Biochemist: The target is the archaeal CRISPR-associated endoribonuclease Cas2.

Target sequence: MRRKYLVSYDITDQKRLGQIYKKMKGYGDALQYSVFICDLSDKEKIIMISELSHILNHSEDSVLIFDLGNSSSKYQDKIMSIGKVKKFEDRGAIII

Starting binder: MKKKKKKKKIQEKAVKKVKKKIEKAIKIVEEFKKNGADPDDEDVKAKLVPLIVTNTAYYDALKAAGVNKKKIEEVRKLLRKFLKLILEFQQ

Folding the sequences together gives this model.
């Protein structure tokens, strides 16, 4: 029972931000600095939420876990395209 | 005086542009909610996912550029409103 999740967060404290980023690298791949795509079992999702909750300041921080469905969904290719641009353009393809 | 003033003007334009993008994303989610769109529909997800990714990234870029705290707070409030609407839509 594995599903994909898009995890987006805004952490106000720099120390907590670094801790959250480190944890998320163990669960998935960064699409952007504060956005991850994760392929998780139900057990892994519960463990991830517990670990993030121990780090978060629940009055100052925000985390969205957006359920993408199973890995066979056709929108996955579009998401992977966004992630590929970030991974391959690490050397400076930042728009703005 | 020209360097510092030019940088501030460029940052103000970037903040305004990012705020408009997030406001547009909020309206898109509000329309989906109003029209009773299915949050599990693949076409709906395909529309929403890029908005989550890019608007979060734009906000991070403003922070990394050293935009002042007042302007960052304005953008943060909009981003958090957007993300909260996504959560409510998917529930």
């Amino acid at each position: 029972m594995r599903r994909k999740y898009l995890v987006s967060y805004d952490i106000t404290d720099q120390k907590r931000l670094g801790q959250i980023y480190k944890k998320m690298k163990g669960y998935g791949d960064a699409l952007q600095y504060s956005v991850f795509i994760c392929d998780l079992s139900d057990k892994e999702k519960i463990i991830m939420i517990s670990e993030l909750s121990h780090i978060l300041n629940h009055s100052e921080d925000s985390v969205l876990i957006f359920d993408l469905g199973n890995s066979s969904s056709k929108y996955q290719d579009k998401i992977m395209s966004i992630g590929k641009v970030k991974k391959f353009e690490d050397r400076g393809a930042i728009i703005i | 005086m020209k360097k510092k003033k030019k940088k501030k003007k460029i940052q103000e334009k970037a903040v305004k542009k990012v705020k408009k993008k997030i406001e547009k994303a909020i309206k898109i989610v509000e329309e989906f909610k109003k029209n009773g769109a299915d949050p599990d529909d693949e076409d709906v997800k395909a529309k929403l996912v890029p908005l989550i990714v890019t608007n979060t990234a734009y906000y991070d870029a403003l922070k990394a550029a050293g935009v002042n705290k007042k302007k960052i707070e304005e953008v943060r409030k909009l981003l958090r409103k957007f993300l909260k609407l996504i959560l409510e839509f998917q529930q």

Structural biologist: Every structure and binding outcome here is a computer prediction, not a measurement.

Biochemist: True or false: I52L+T56W in the starting binder changes predicted binding very little.

Structural biologist: False; it deteriorates sharply. Originally, I52 rests against target L6, L64 and F66, while T56 hydrogen-bonds to target S8. The variant has no reliable pose. Tryptophan may be too bulky here, but neither replacement is tested alone.

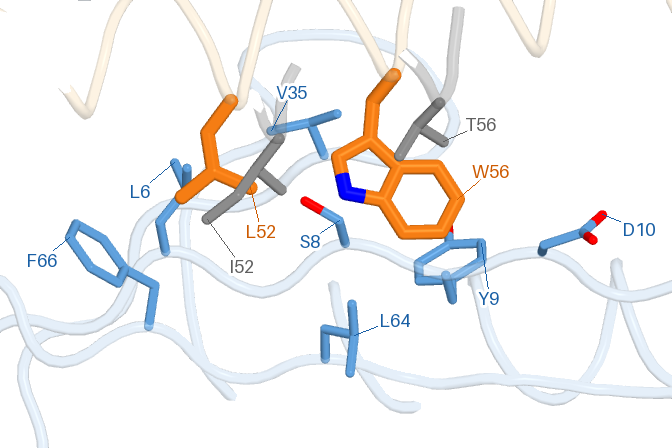
I52L+T56W, with old side chains gray, new ones orange, and target residues including L6, S8 and F66 blue. In every panel, a dashed line is a polar contact in that particular model; the text follows the consensus of the predictions, so the two can differ.

Biochemist: What is the net effect of A14L+R76P?

Structural biologist: A loss in predicted binding. L14 reaches target F88 and A93, but R76's salt bridge to target D10 disappears. Proline may also disturb the binder's third helix.

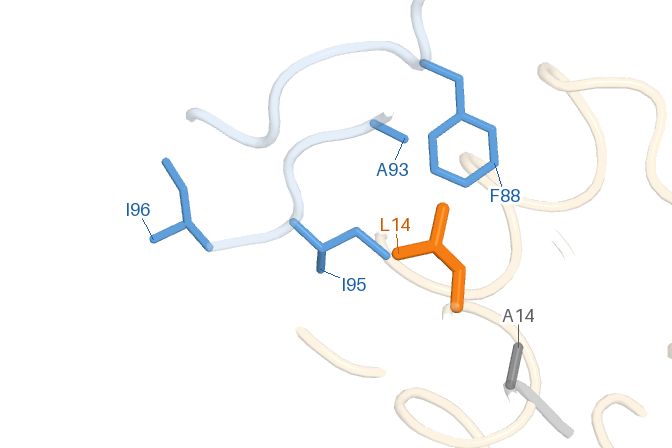
A14L beside target F88, A93 and I96.

Biochemist: True or false: L48N+Q90K would cost some binding.

Structural biologist: True, the predicted loss is large. Both original residues touch target F66, and Q90 hydrogen-bonds to the target's D67 backbone. Added polarity near that aromatic ring may be unfavorable, but the variant cannot be placed with confidence.

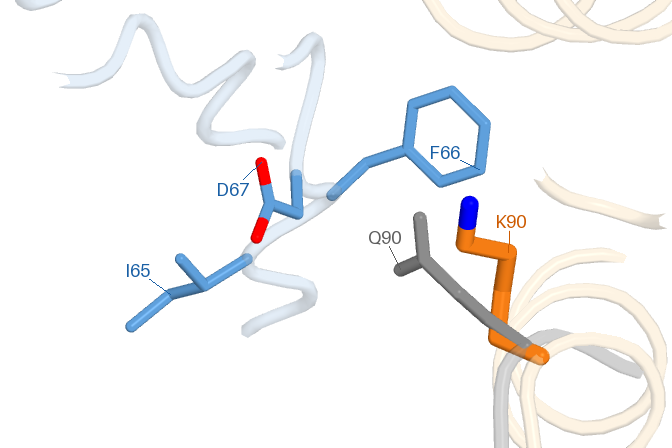
Q90K, overlaid on the earlier pose, near target F66 and D67.

Biochemist: Does E42L+K45M leave binding much as it is?

Structural biologist: No, predicted binding deteriorates. These second-helix positions give up hydrogen bonds to target S73 and the L68 backbone, which nonpolar side chains cannot replace. M45 only grazes target L68 and Y75.

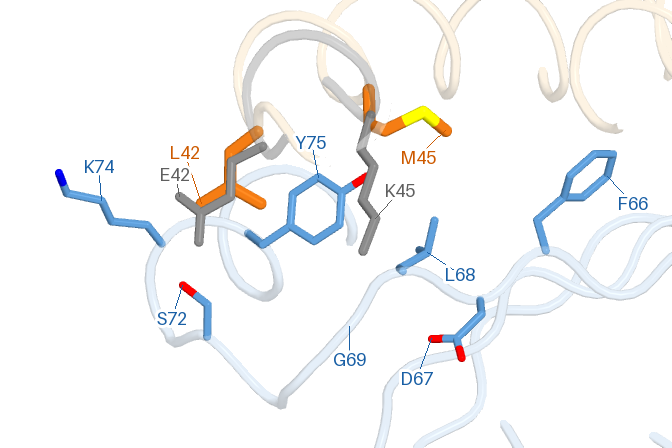
E42L+K45M near target F66, L68 and Y75.

Biochemist: On balance, what does K45W+A57L do?

Structural biologist: It weakens predicted binding. W45 keeps lysine's hydrophobic neighbors but loses the bond to the target's L68 backbone, and L57 scarcely reaches target Q32. The binder shifts, perhaps to accommodate the added bulk.

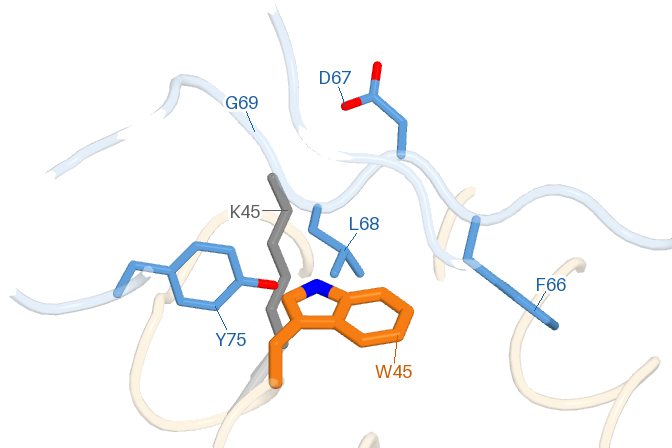
K45W beside target F66, L68 and Y75.

Biochemist: Would L83Y cost the binder some binding?

Structural biologist: No, it gains predicted binding and becomes the working design. In the third helix, leucine touches only target L64. Tyrosine also reaches target S8, Y9 and S62 and hydrogen-bonds to S8. The ring appears to cover these strands better, even though binder R80 loses its salt bridge to target D10.

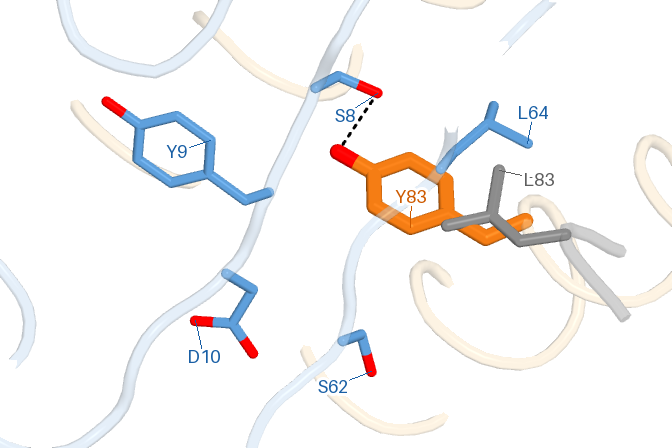
L83Y among target S8, Y9, S62 and L64.

Biochemist: True or false: against that working design, K45I changes binding very little.

Structural biologist: True, as predicted binding goes, so lysine stays. Isoleucine loses the hydrogen bonds to the target backbone but still lies against target F66 and L68. Removing a positive charge near target R3 may offset the loss.

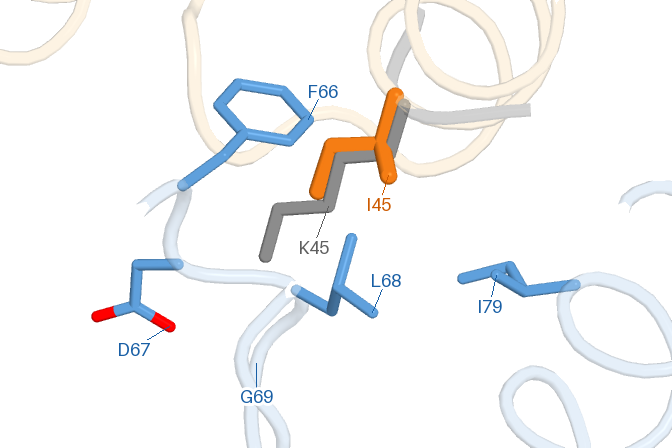
K45I near target F66, D67 and L68.

Biochemist: What is the net effect of D60N?

Structural biologist: A predicted loss. Aspartate, in the second helix, hydrogen-bonds to target S34, whereas asparagine switches to the backbone of target Y33. This loop seems to prefer the carboxylate to a similarly sized amide.

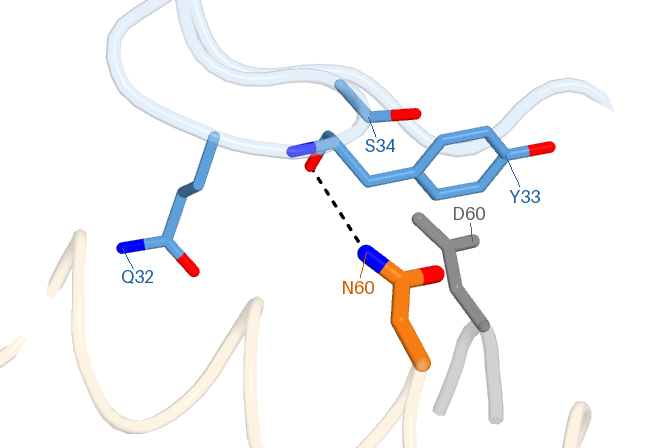
D60N beside target Q32, Y33 and S34.

Biochemist: True or false: K45G would sacrifice some binding.

Structural biologist: True, modelled binding drops. Contact with target F66 and L68 vanishes and the binder shifts. Since isoleucine is tolerated, the likely cause is lost packing or a floppier helix, rather than lost charge.

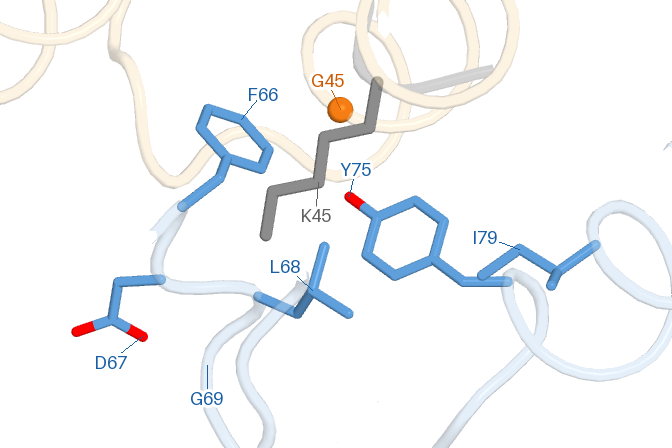
K45G near target F66, L68 and Y75.

Biochemist: Is binding largely unchanged by K45R+Y58Q?

Structural biologist: Yes, the prediction is about level, and neither is kept. Arginine reproduces lysine's bonds to the target's D67 and L68 backbone and still sits near the positive target R3. Q58 adds contact with target D90, without evident benefit.

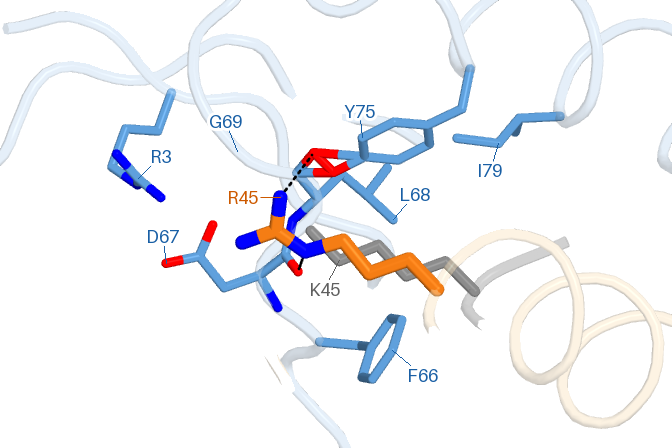
K45R near target R3, D67 and L68.

Biochemist: What does K45I+Y83F do overall?

Structural biologist: It has no net predicted effect, so the working design stands. I45 again meets target F66 and L68. F83 touches target S8 and L64 without the hydrogen bond, hinting that the hydroxyl is dispensable.

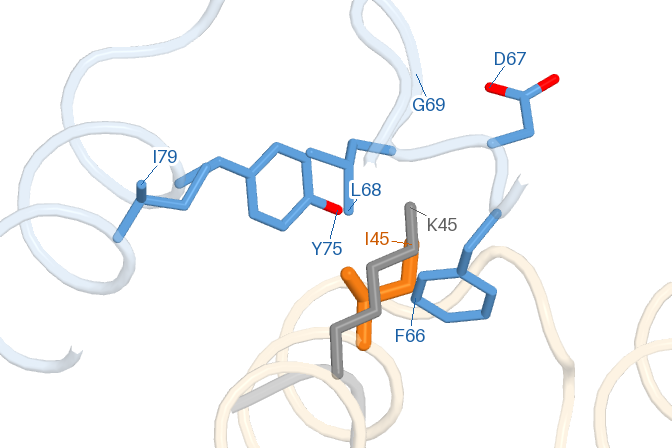
K45I beside target F66, L68 and I79.

Biochemist: Would D43A+R80Q cost some binding?

Structural biologist: Yes, predicted binding falls. Alanine removes the salt bridge to target K78. Glutamine keeps the hydrogen bond to target S62 but, perhaps because it is shorter, misses the target's E60 backbone. Either loss could be responsible.

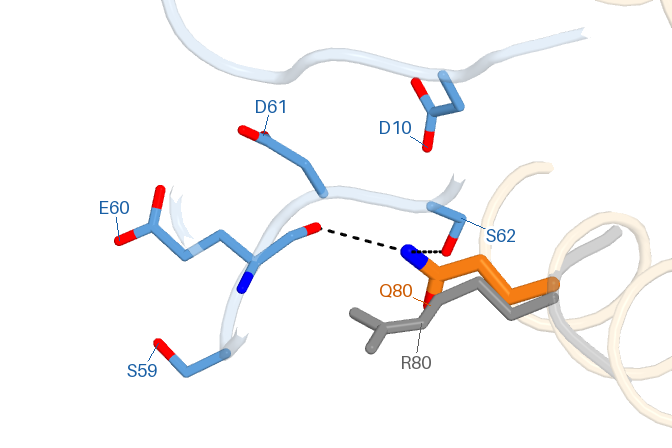
R80Q near target E60 and S62.

Biochemist: True or false: R76Y makes little difference to binding.

Structural biologist: False; predicted binding deteriorates greatly. Tyrosine still touches target D10 and gains a hydrogen bond to target S62, but the D10 salt bridge and contact with target T12 are gone. Together with the proline variant, this suggests that the positive charge matters.

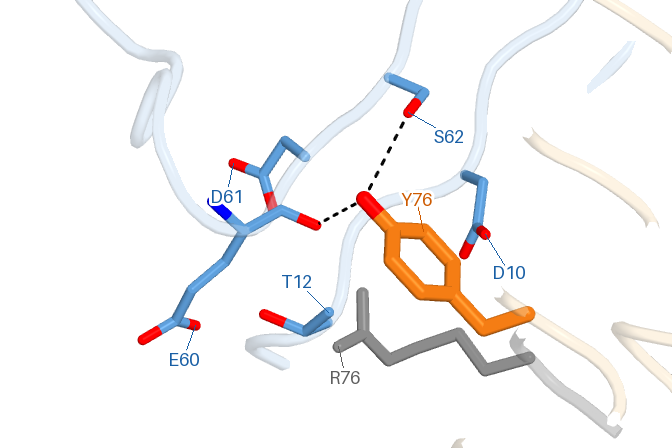
R76Y among target D10, T12, E60 and S62.

Biochemist: What is the net effect of T56V?

Structural biologist: A large predicted loss. Swapping a hydroxyl for a methyl in the second helix keeps contact with target V35 but drops target S34. The nearby serines may favor a polar group, although T56 shows no hydrogen bond in the working design. The contacts don't fully explain so large an effect.

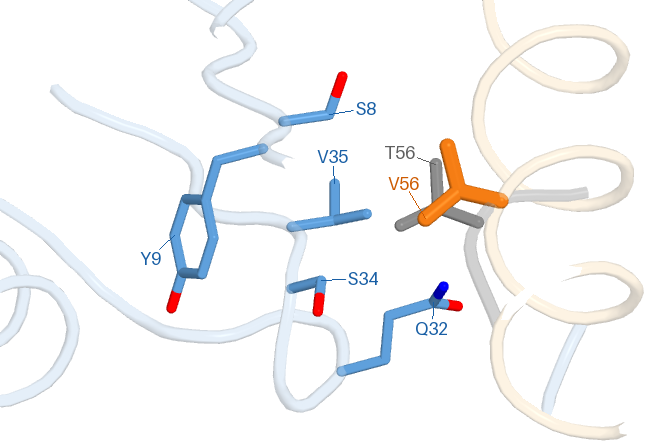
T56V beside target S8, S34 and V35.

Biochemist: True or false: P50D would give up some binding.

Structural biologist: True, computed binding declines. Both residues touch target I82, and a charge probably suits that hydrophobic neighbor poorly. Binder K45 also loses its packing against target L68.

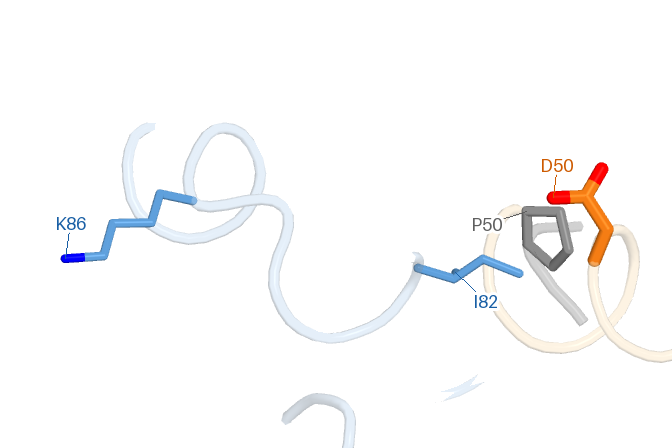
P50D near target I82 and K86.

Biochemist: Does I22L+Y59L leave binding about where it is?

Structural biologist: No, predicted binding improves greatly, and both join the working design. Position 22, in the first helix, has no lasting target contact before or after. L59, in the second, still touches target D10 but loses tyrosine's hydrogen bond to it. Meanwhile, binder T56 settles against target S8, and binder Y83 reaches target V63 and bonds to the Y9 backbone. The smaller L59 may let the helices seat better, though L22 could contribute through the fold.

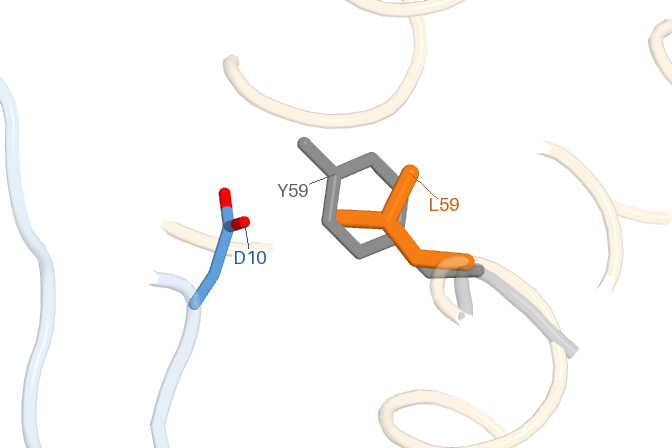
Y59L beside target D10.

Biochemist: What is the net effect of Y83F on this design?

Structural biologist: Essentially none is predicted, so tyrosine stays. Phenylalanine keeps contact with target S8, S62 and L64, while binder T56 takes over the hydrogen bond to S8. The ring again seems to matter more than its hydroxyl.

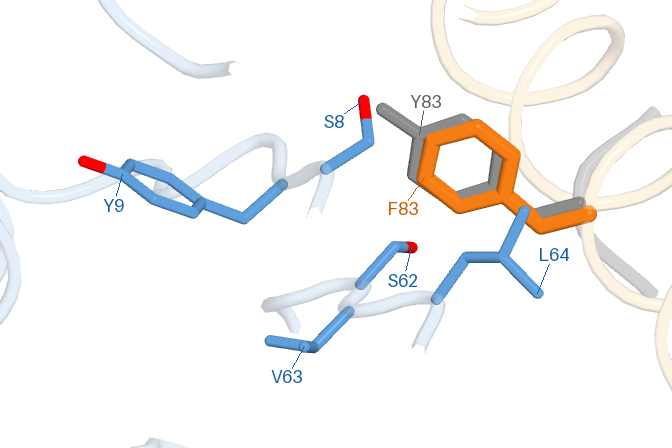
Y83F among target S8, Y9, S62 and L64.

Biochemist: Which design comes out best?

Structural biologist: The one carrying I22L+Y59L+L83Y, predicted to bind far better than the start, with a confidently modelled interface.

Final sequence: MKKKKKKKKIQEKAVKKVKKKLEKAIKIVEEFKKNGADPDDEDVKAKLVPLIVTNTAYLDALKAAGVNKKKIEEVRKLLRKFYKLILEFQQ

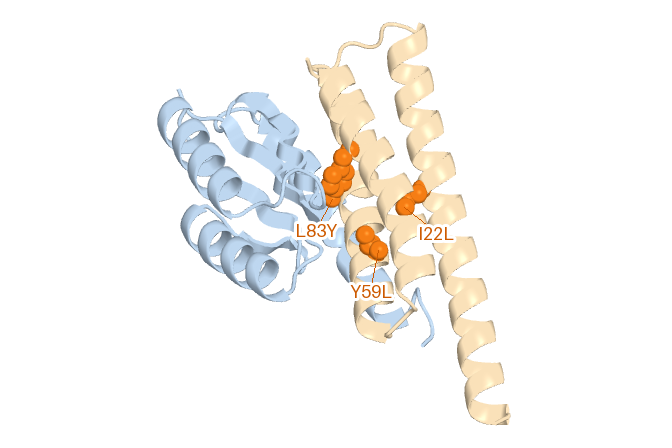
The final complex, with the target pale blue, the binder pale orange, and the I22L, Y59L and L83Y side chains as orange spheres.

Biochemist: So what does this target want from a binder?

Structural biologist: The predictions favor a hydrophobic center with a polar rim. Binder L48, V49, I52, V53 and I86 cover the target's L6, L64 and F66, and an aromatic ring at binder position 83 extends that cover toward target S8. Position 45 appears to need a side chain that fits against target F66 and L68, with lysine, arginine and isoleucine all serving. Leucines at 22 and 59 are favored as a pair.

At the rim, the predictions favor arginine at 76 opposite target D10, and threonine at 56 and aspartate at 60 beside target S34. Binder D43, R80 and Q90 look worth keeping, though that evidence comes from paired replacements.

They argue against glycine at 45, aspartate at 50, valine at 56, and removing the charge at 60 or 76. Tryptophan at 45 or 56 is also suspect. An extra hydrogen bond is no guarantee of better predicted binding, since shape and charge pairing often seem to count for more.